User: A binder that covers a protein's strands and loops must shield nonpolar side chains from water without leaving nearby polar groups unpartnered. How does a helical minibinder manage that on the ubiquitin-like domain of mouse ubiquitin-associated domain-containing protein 1?

Target: LRLHICAADGAEWLEEATEDTSVEKLKESCLKHGAHGSLEDPKNVTHHKLIHAASERVLSDSKTILEENIQDQDVLLLIKKRVPS

Starting binder: SLLRRIDRTIRALEAGDLRRAENLAENILERVLGRSVRDFNRNLRRYLHVKNRLVRFLLYQMWAVIILIWRRDSDQAINMLRSNARVVRREQQ

In silico complex, binder last:
Amino acid sequence: LRLHICAADGAEWLEEATEDTSVEKLKESCLKHGAHGSLEDPKNVTHHKLIHAASERVLSDSKTILEENIQDQDVLLLIKKRVPS
Amino acid sequence: SLLRRIDRTIRALEAGDLRRAENLAENILERVLGRSVRDFNRNLRRYLHVKNRLVRFLLYQMWAVIILIWRRDSDQAINMLRSNARVVRREQQ
């Protein structure tokens, strides 16, 4: 699957995934892209949400692409969770 | 202005007025899109072709705000609106 990622900083790109890819793994790939290939602190994954734009759902980290009914070419919105002050 | 409308949406969320916040956020999206947002979901891929980067950014990021409001996640919606405002300020200079 090729998924259109739209991040909160204005970046847009395509992520490749399989139906068996977990949302958690997809978020990791997105954060690597946003960090320009740098490996980030694992806590970054929990600090971001993916929204499935067409179905208006926040995706569950533990579910797979198939389990969330994500289709090829779907738009996913990558947002940063509230940052503690 | 756009920044004023974003601020009003934040204030509605801070007051717990989710219906007003939703209406304000939808109004922002409609002004950015230039038409009704009733079919927004059905046109998501088409917005990828919008050439103006700020317009494209706002279409998707304001949609995310509306979704967060629907899910009653006011804190996250506020954070996202503040982030959206920072981008708008930067791009309008």

Advisor: Comparing mutants offers clues. All structures and binding changes here are computed rather than measured, with each variant judged by how a structure prediction model scores its interface.

User: What does I67N do in the binder's helix 4?

Advisor: The starting design has no reliable placement on the target, so I67 has no assignable partners. The mutant is predicted to bind worse. Its placement is also uncertain, so contacts cannot explain why.

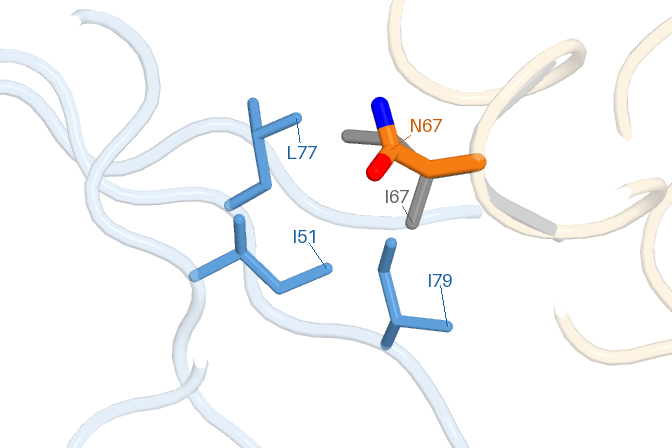
I67N near target I51, L77 and I79, with the old binder laid onto the new pose, the old side chain gray, the new orange and target residues blue. In every panel, a dashed line is a polar contact in that particular model; the text follows the consensus of the predictions, so the two can differ.

User: And R45L, in helix 3?

Advisor: R45's partners are likewise unknown. The mutant comes out behind the start in the prediction. It removes a positive charge, but offers no dependable pose to interpret.

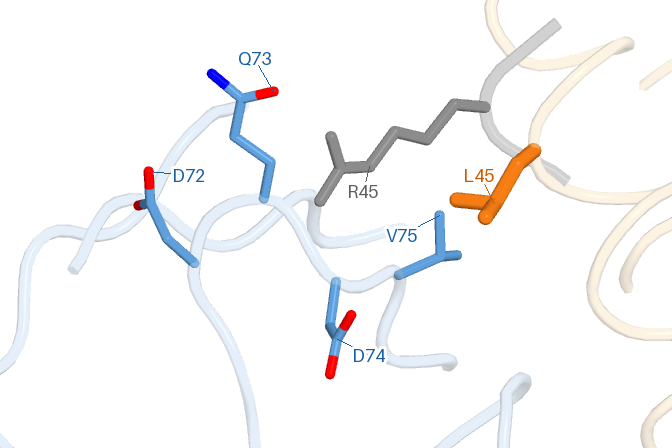
R45L beside target D72, Q73, D74 and V75.

User: What about L44M in helix 3 with R56Y in helix 4?

Advisor: Neither original residue can be placed against the target. The pair is inferior by the score, with docking still unresolved and neither substitution tested alone.

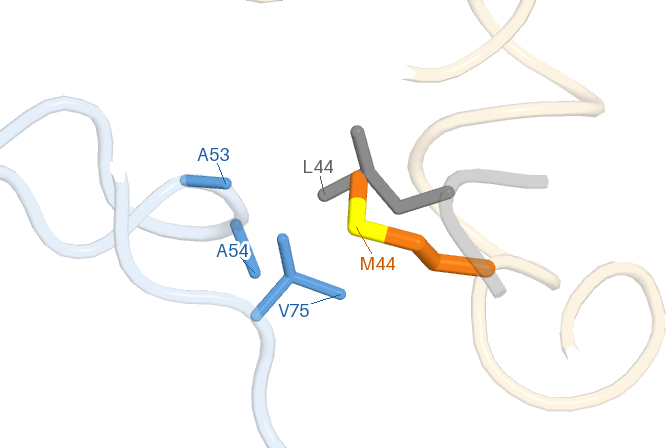
L44M with target A53, A54 and V75.

User: How do W70H and R71I fare together in helix 4?

Advisor: Again, the original contacts are undefined. Predicted binding is about the same and the pose stays uncertain, so the start remains the best design so far.

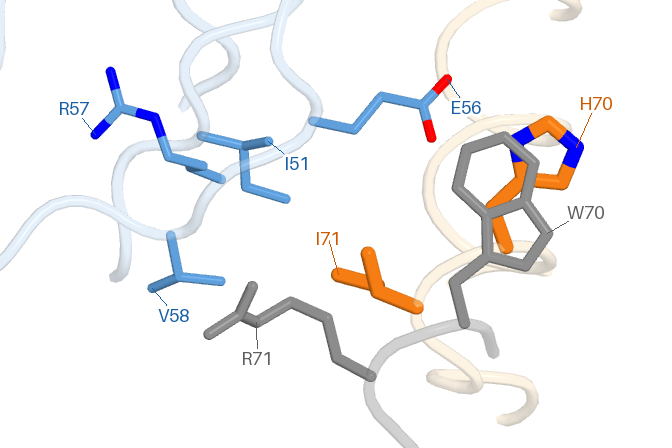
W70H and R71I near target I51, E56, R57 and V58.

User: What happens with Q76D in helix 5?

Advisor: Q76 has no trustworthy contacts either. This mutant is predicted to bind far better and becomes the best design so far. A confident pose appears, in which D76 forms a salt bridge with target K49, rests against K81 and hydrogen-bonds to the target's R82 backbone. A carboxylate probably suits this basic patch better than a neutral amide.

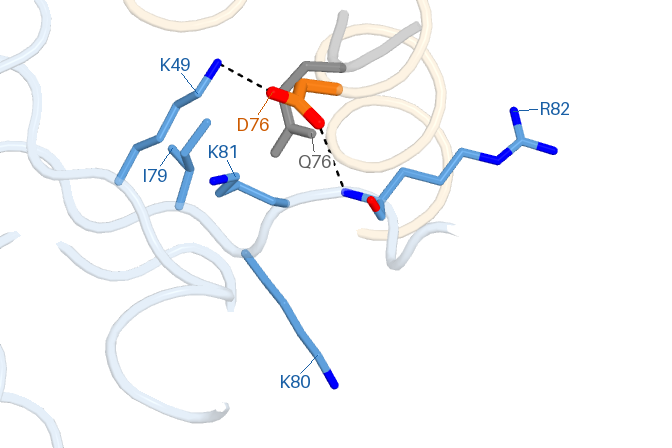
Q76D among target K49, K81 and R82.

User: With D76 in place, what does N41L do?

Advisor: N41, in helix 3, hydrogen-bonds to target E56 and the A54 backbone. The score hardly moves, and N41 stays. Leucine makes no lasting contact, suggesting those hydrogen bonds offer little gain over bonds to water.

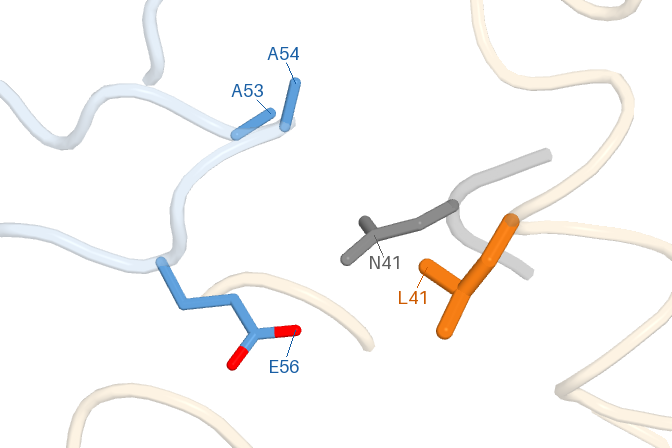
N41L beside target A53, A54 and E56.

User: And D76K?

Advisor: D76 engages target K49, K81 and the R82 backbone. Lysine is predicted to destabilize the complex greatly. The pose becomes unreliable again, plausibly through charge repulsion, which fits aspartate also outranking glutamine.

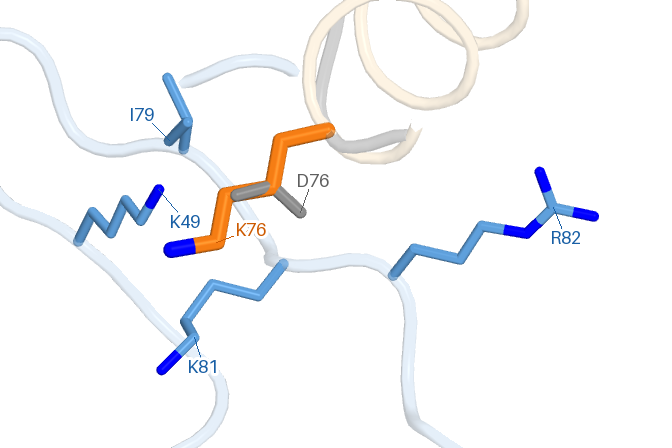
D76K laid onto the earlier design's pose, near target K49, K81 and R82.

User: What about Q61M in helix 4?

Advisor: Q61 hydrogen-bonds to the backbone of target A7. The mutant is expected to be a much stronger binder and is carried forward. M61 nestles against target C6, A7, A8 and L77, where a flexible nonpolar chain likely gains more from burial than the hydrogen bond provides. Elsewhere, binder M80 reaches target A8, and binder R82 no longer sits close to the target's own R82.

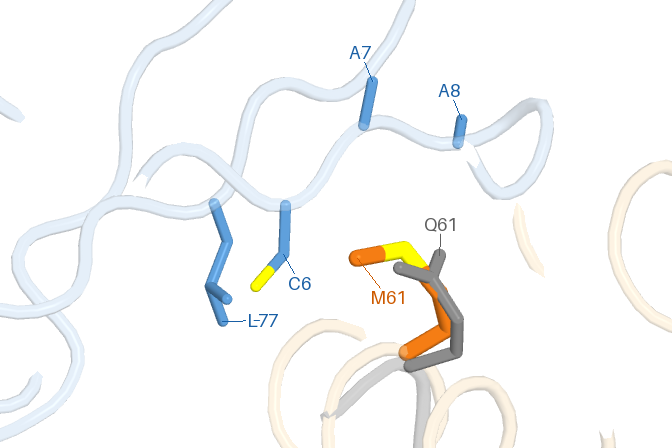
Q61M with target C6, A7, A8 and L77.

User: How does L44F with W70R compare?

Advisor: L44 touches target A53 and A54, while W70 lies against target E56. The pair comes out behind in the prediction. F44 contacts target A53 and V75, and R70 forms a salt bridge with E56, but binder N41 loses its bond to target A54 and binder W63 its packing against A53. Those losses may outweigh the new contacts, though either substitution could be responsible.

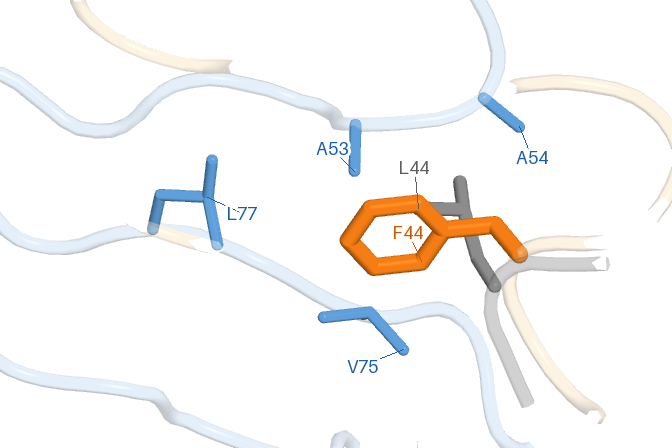
L44F near target A53, A54, V75 and L77.

User: And A64L with D75Q?

Advisor: A64, in helix 4, grazes target I51, L77 and I79; D75, in helix 5, touches target R82. The mutant is far inferior by the score and has no dependable pose. Leucine may overcrowd the interface, although removing an acid beside the basic patch could also matter.

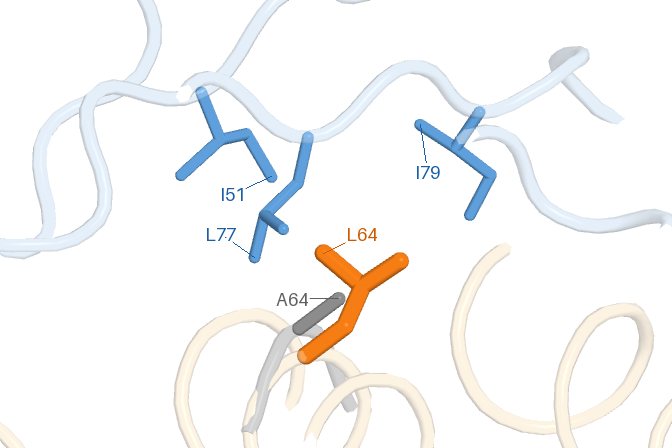
A64L with target I51, L77 and I79.

User: What does R53Q change in helix 4?

Advisor: R53 has no consistent partner on the target. Predicted binding is essentially unchanged, so R53 stays. Glutamine only brushes target G10, suggesting a peripheral position, and a new contact between binder L68 and target I79 brings no evident benefit.

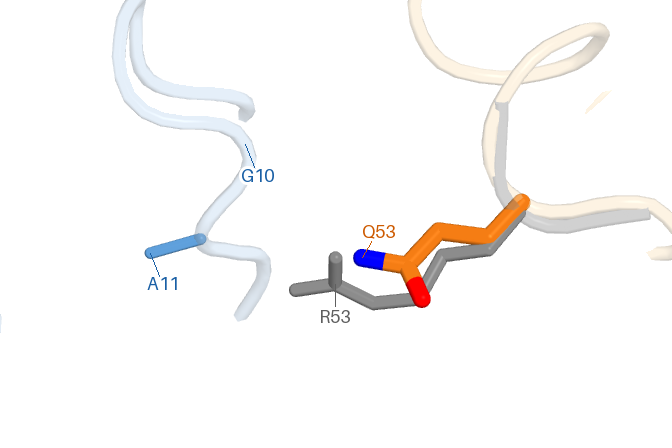
R53Q beside target G10 and A11.

User: What about N41R with M80T?

Advisor: N41 hydrogen-bonds to target A54 and E56, while M80, in helix 5, contacts target A8 and I79. The pair is predicted to stabilize the complex and becomes the best design so far. R41 forms a salt bridge with E56, and T80 skims I79. Binder L68 and V87 gain packing against target I79 and D9, respectively, though the two R82 side chains approach again. The charge pair or the repacking could explain the gain; neither substitution is isolated.

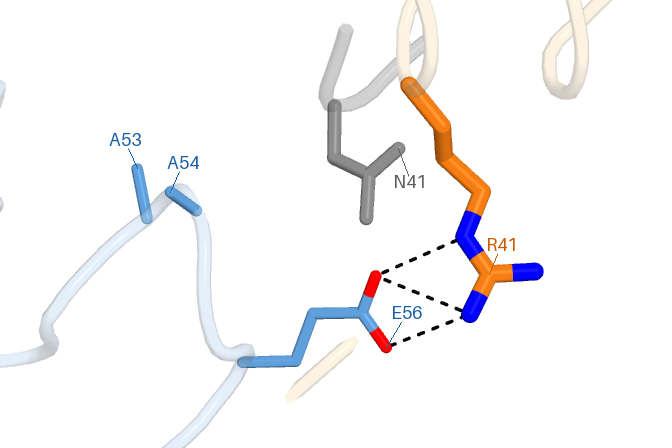
N41R near target A53, A54 and E56.

User: How do M61F and W63R fare in helix 4?

Advisor: M61 covers target C6, A7, A8 and L77; W63 lies against target A53 and E56 and hydrogen-bonds to the A53 backbone. The mutant is predicted to bind far worse. F61 keeps methionine's partners and adds target I79, while R63 pairs with E56 but leaves A53. Binder A64 also loses target L77. The rigid phenyl ring may shift the helix, or the salt bridge may poorly replace tryptophan's broad contact.

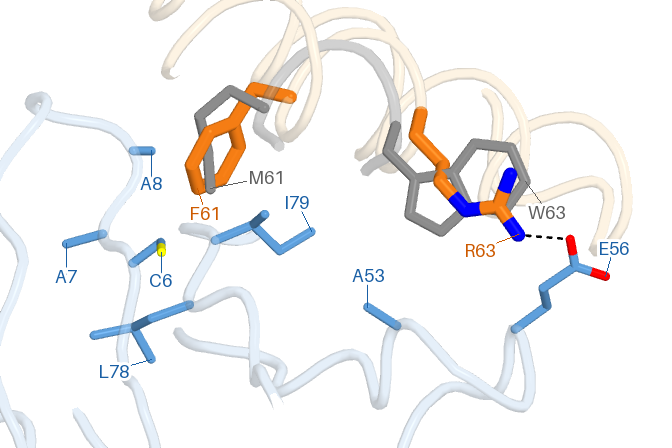
M61F and W63R with target C6, A7, A8, A53, E56 and I79.

User: And W63S with D73K?

Advisor: W63 contacts target A53 and E56, and D73, in a binder loop, forms a salt bridge with target K49. A much weaker binder is expected. S63 makes no steady contact, K73 puts positive charge beside K49, and binder L44 loses target A54. Lost packing and repulsion could both contribute.

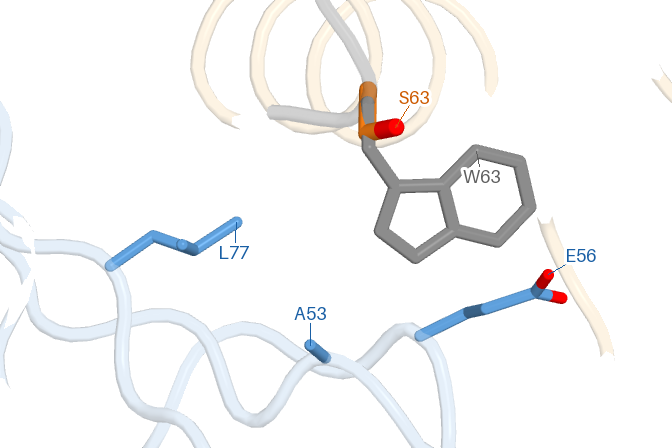
W63S near target A53, E56 and L77.

User: What does R45Y do?

Advisor: R45 forms a salt bridge with target D74, touches Q73 and hydrogen-bonds to the D72 backbone. The prediction is roughly a tie, so R45 stays. Tyrosine hydrogen-bonds to target D74 and lies against it and V75, perhaps compensating for the lost charge pair.

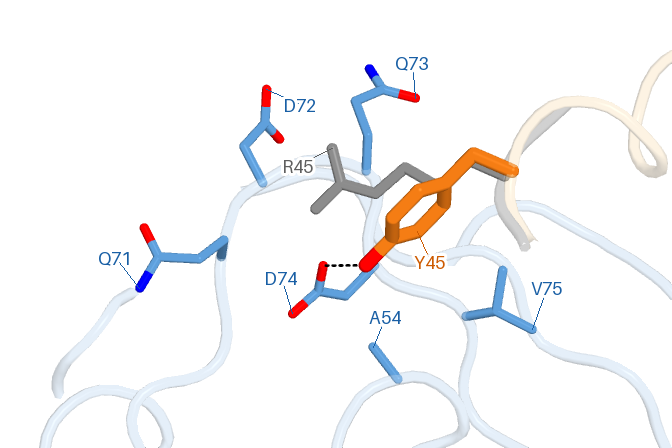
R45Y among target D72, Q73, D74 and V75.

User: And F57Y, in helix 4?

Advisor: F57 rests on target A8 and G10. The mutant is expected to bind about equally well and is not kept. Tyrosine preserves that packing and adds a hydrogen bond to the A8 backbone, which may only repay the cost of taking its hydroxyl out of water.

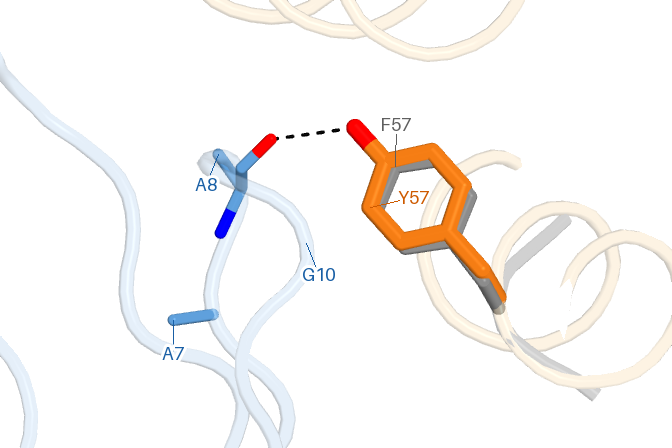
F57Y beside target A7, A8 and G10.

User: How about L48K in helix 3?

Advisor: L48 contacts target H4 and V75. The mutant is about level by the score, so L48 stays. Lysine keeps both contacts and hydrogen-bonds to the target's Q73 backbone; its hydrocarbon stem probably stands in for leucine.

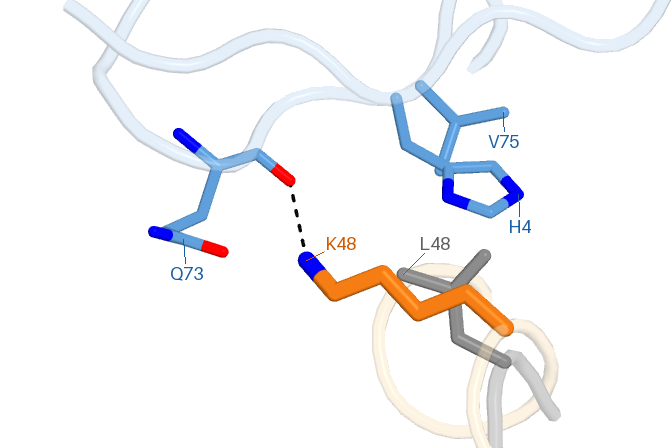
L48K with target H4, Q73 and V75.

User: What happens with R41M and A64V?

Advisor: R41 pairs with target E56, and A64 sits against target L77. The mutant falls far behind in the prediction. M41 merely grazes E56, while V64 contacts target L77 and I79. Binder I67 and L68 lose target I51, and W63 loses packing against target A53, although binder D75 gains a salt bridge with target R82. Valine may wedge helix 4 away, consistent with the A64L mutant, but the lost E56 salt bridge may also count.

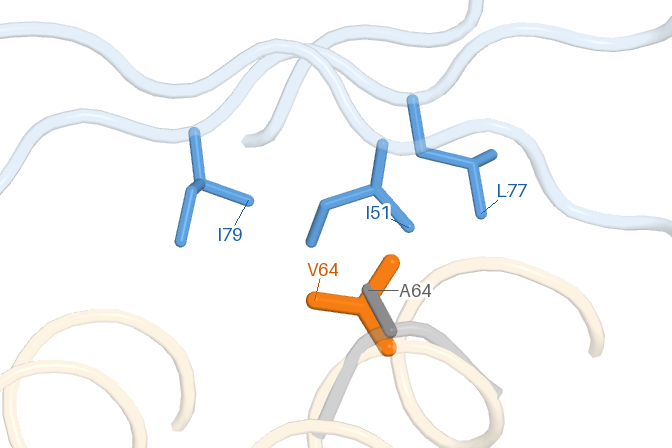
A64V near target I51, L77 and I79.

User: Which design leads overall, and what does this target want?

Advisor: The design carrying N41R, Q61M, Q76D and M80T is predicted to bind far better than the start, with a confidently modelled interface.

Its sequence: SLLRRIDRTIRALEAGDLRRAENLAENILERVLGRSVRDFRRNLRRYLHVKNRLVRFLLYMMWAVIILIWRRDSDDAINTLRSNARVVRREQQ

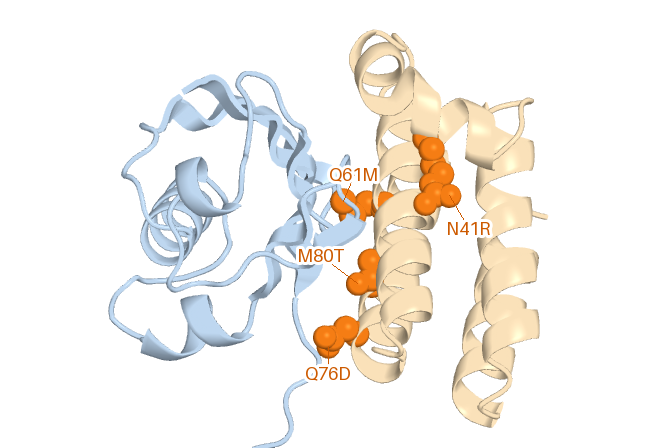
The final complex, with the target pale blue, the binder pale orange and side chains that differ from the start as orange spheres.

The predictions most clearly favor aspartate at binder position 76, facing the target's basic patch around K49, and flexible, nonpolar methionine at 61, against target C6, A7, A8 and L77. Paired substitutions suggest, less certainly, keeping a small A64 against target L77, a broad W63 on target A53, an acidic D73 near target K49, and R41 opposite target E56, together with T80.

Binder positions 45, 48 and 57 tolerate replacements that preserve packing, but new hydrogen bonds there bring no predicted gain. The predictions argue against positive charge near target K49 and, more tentatively, against enlarging binder position 64 or trading tryptophan packing for a salt bridge.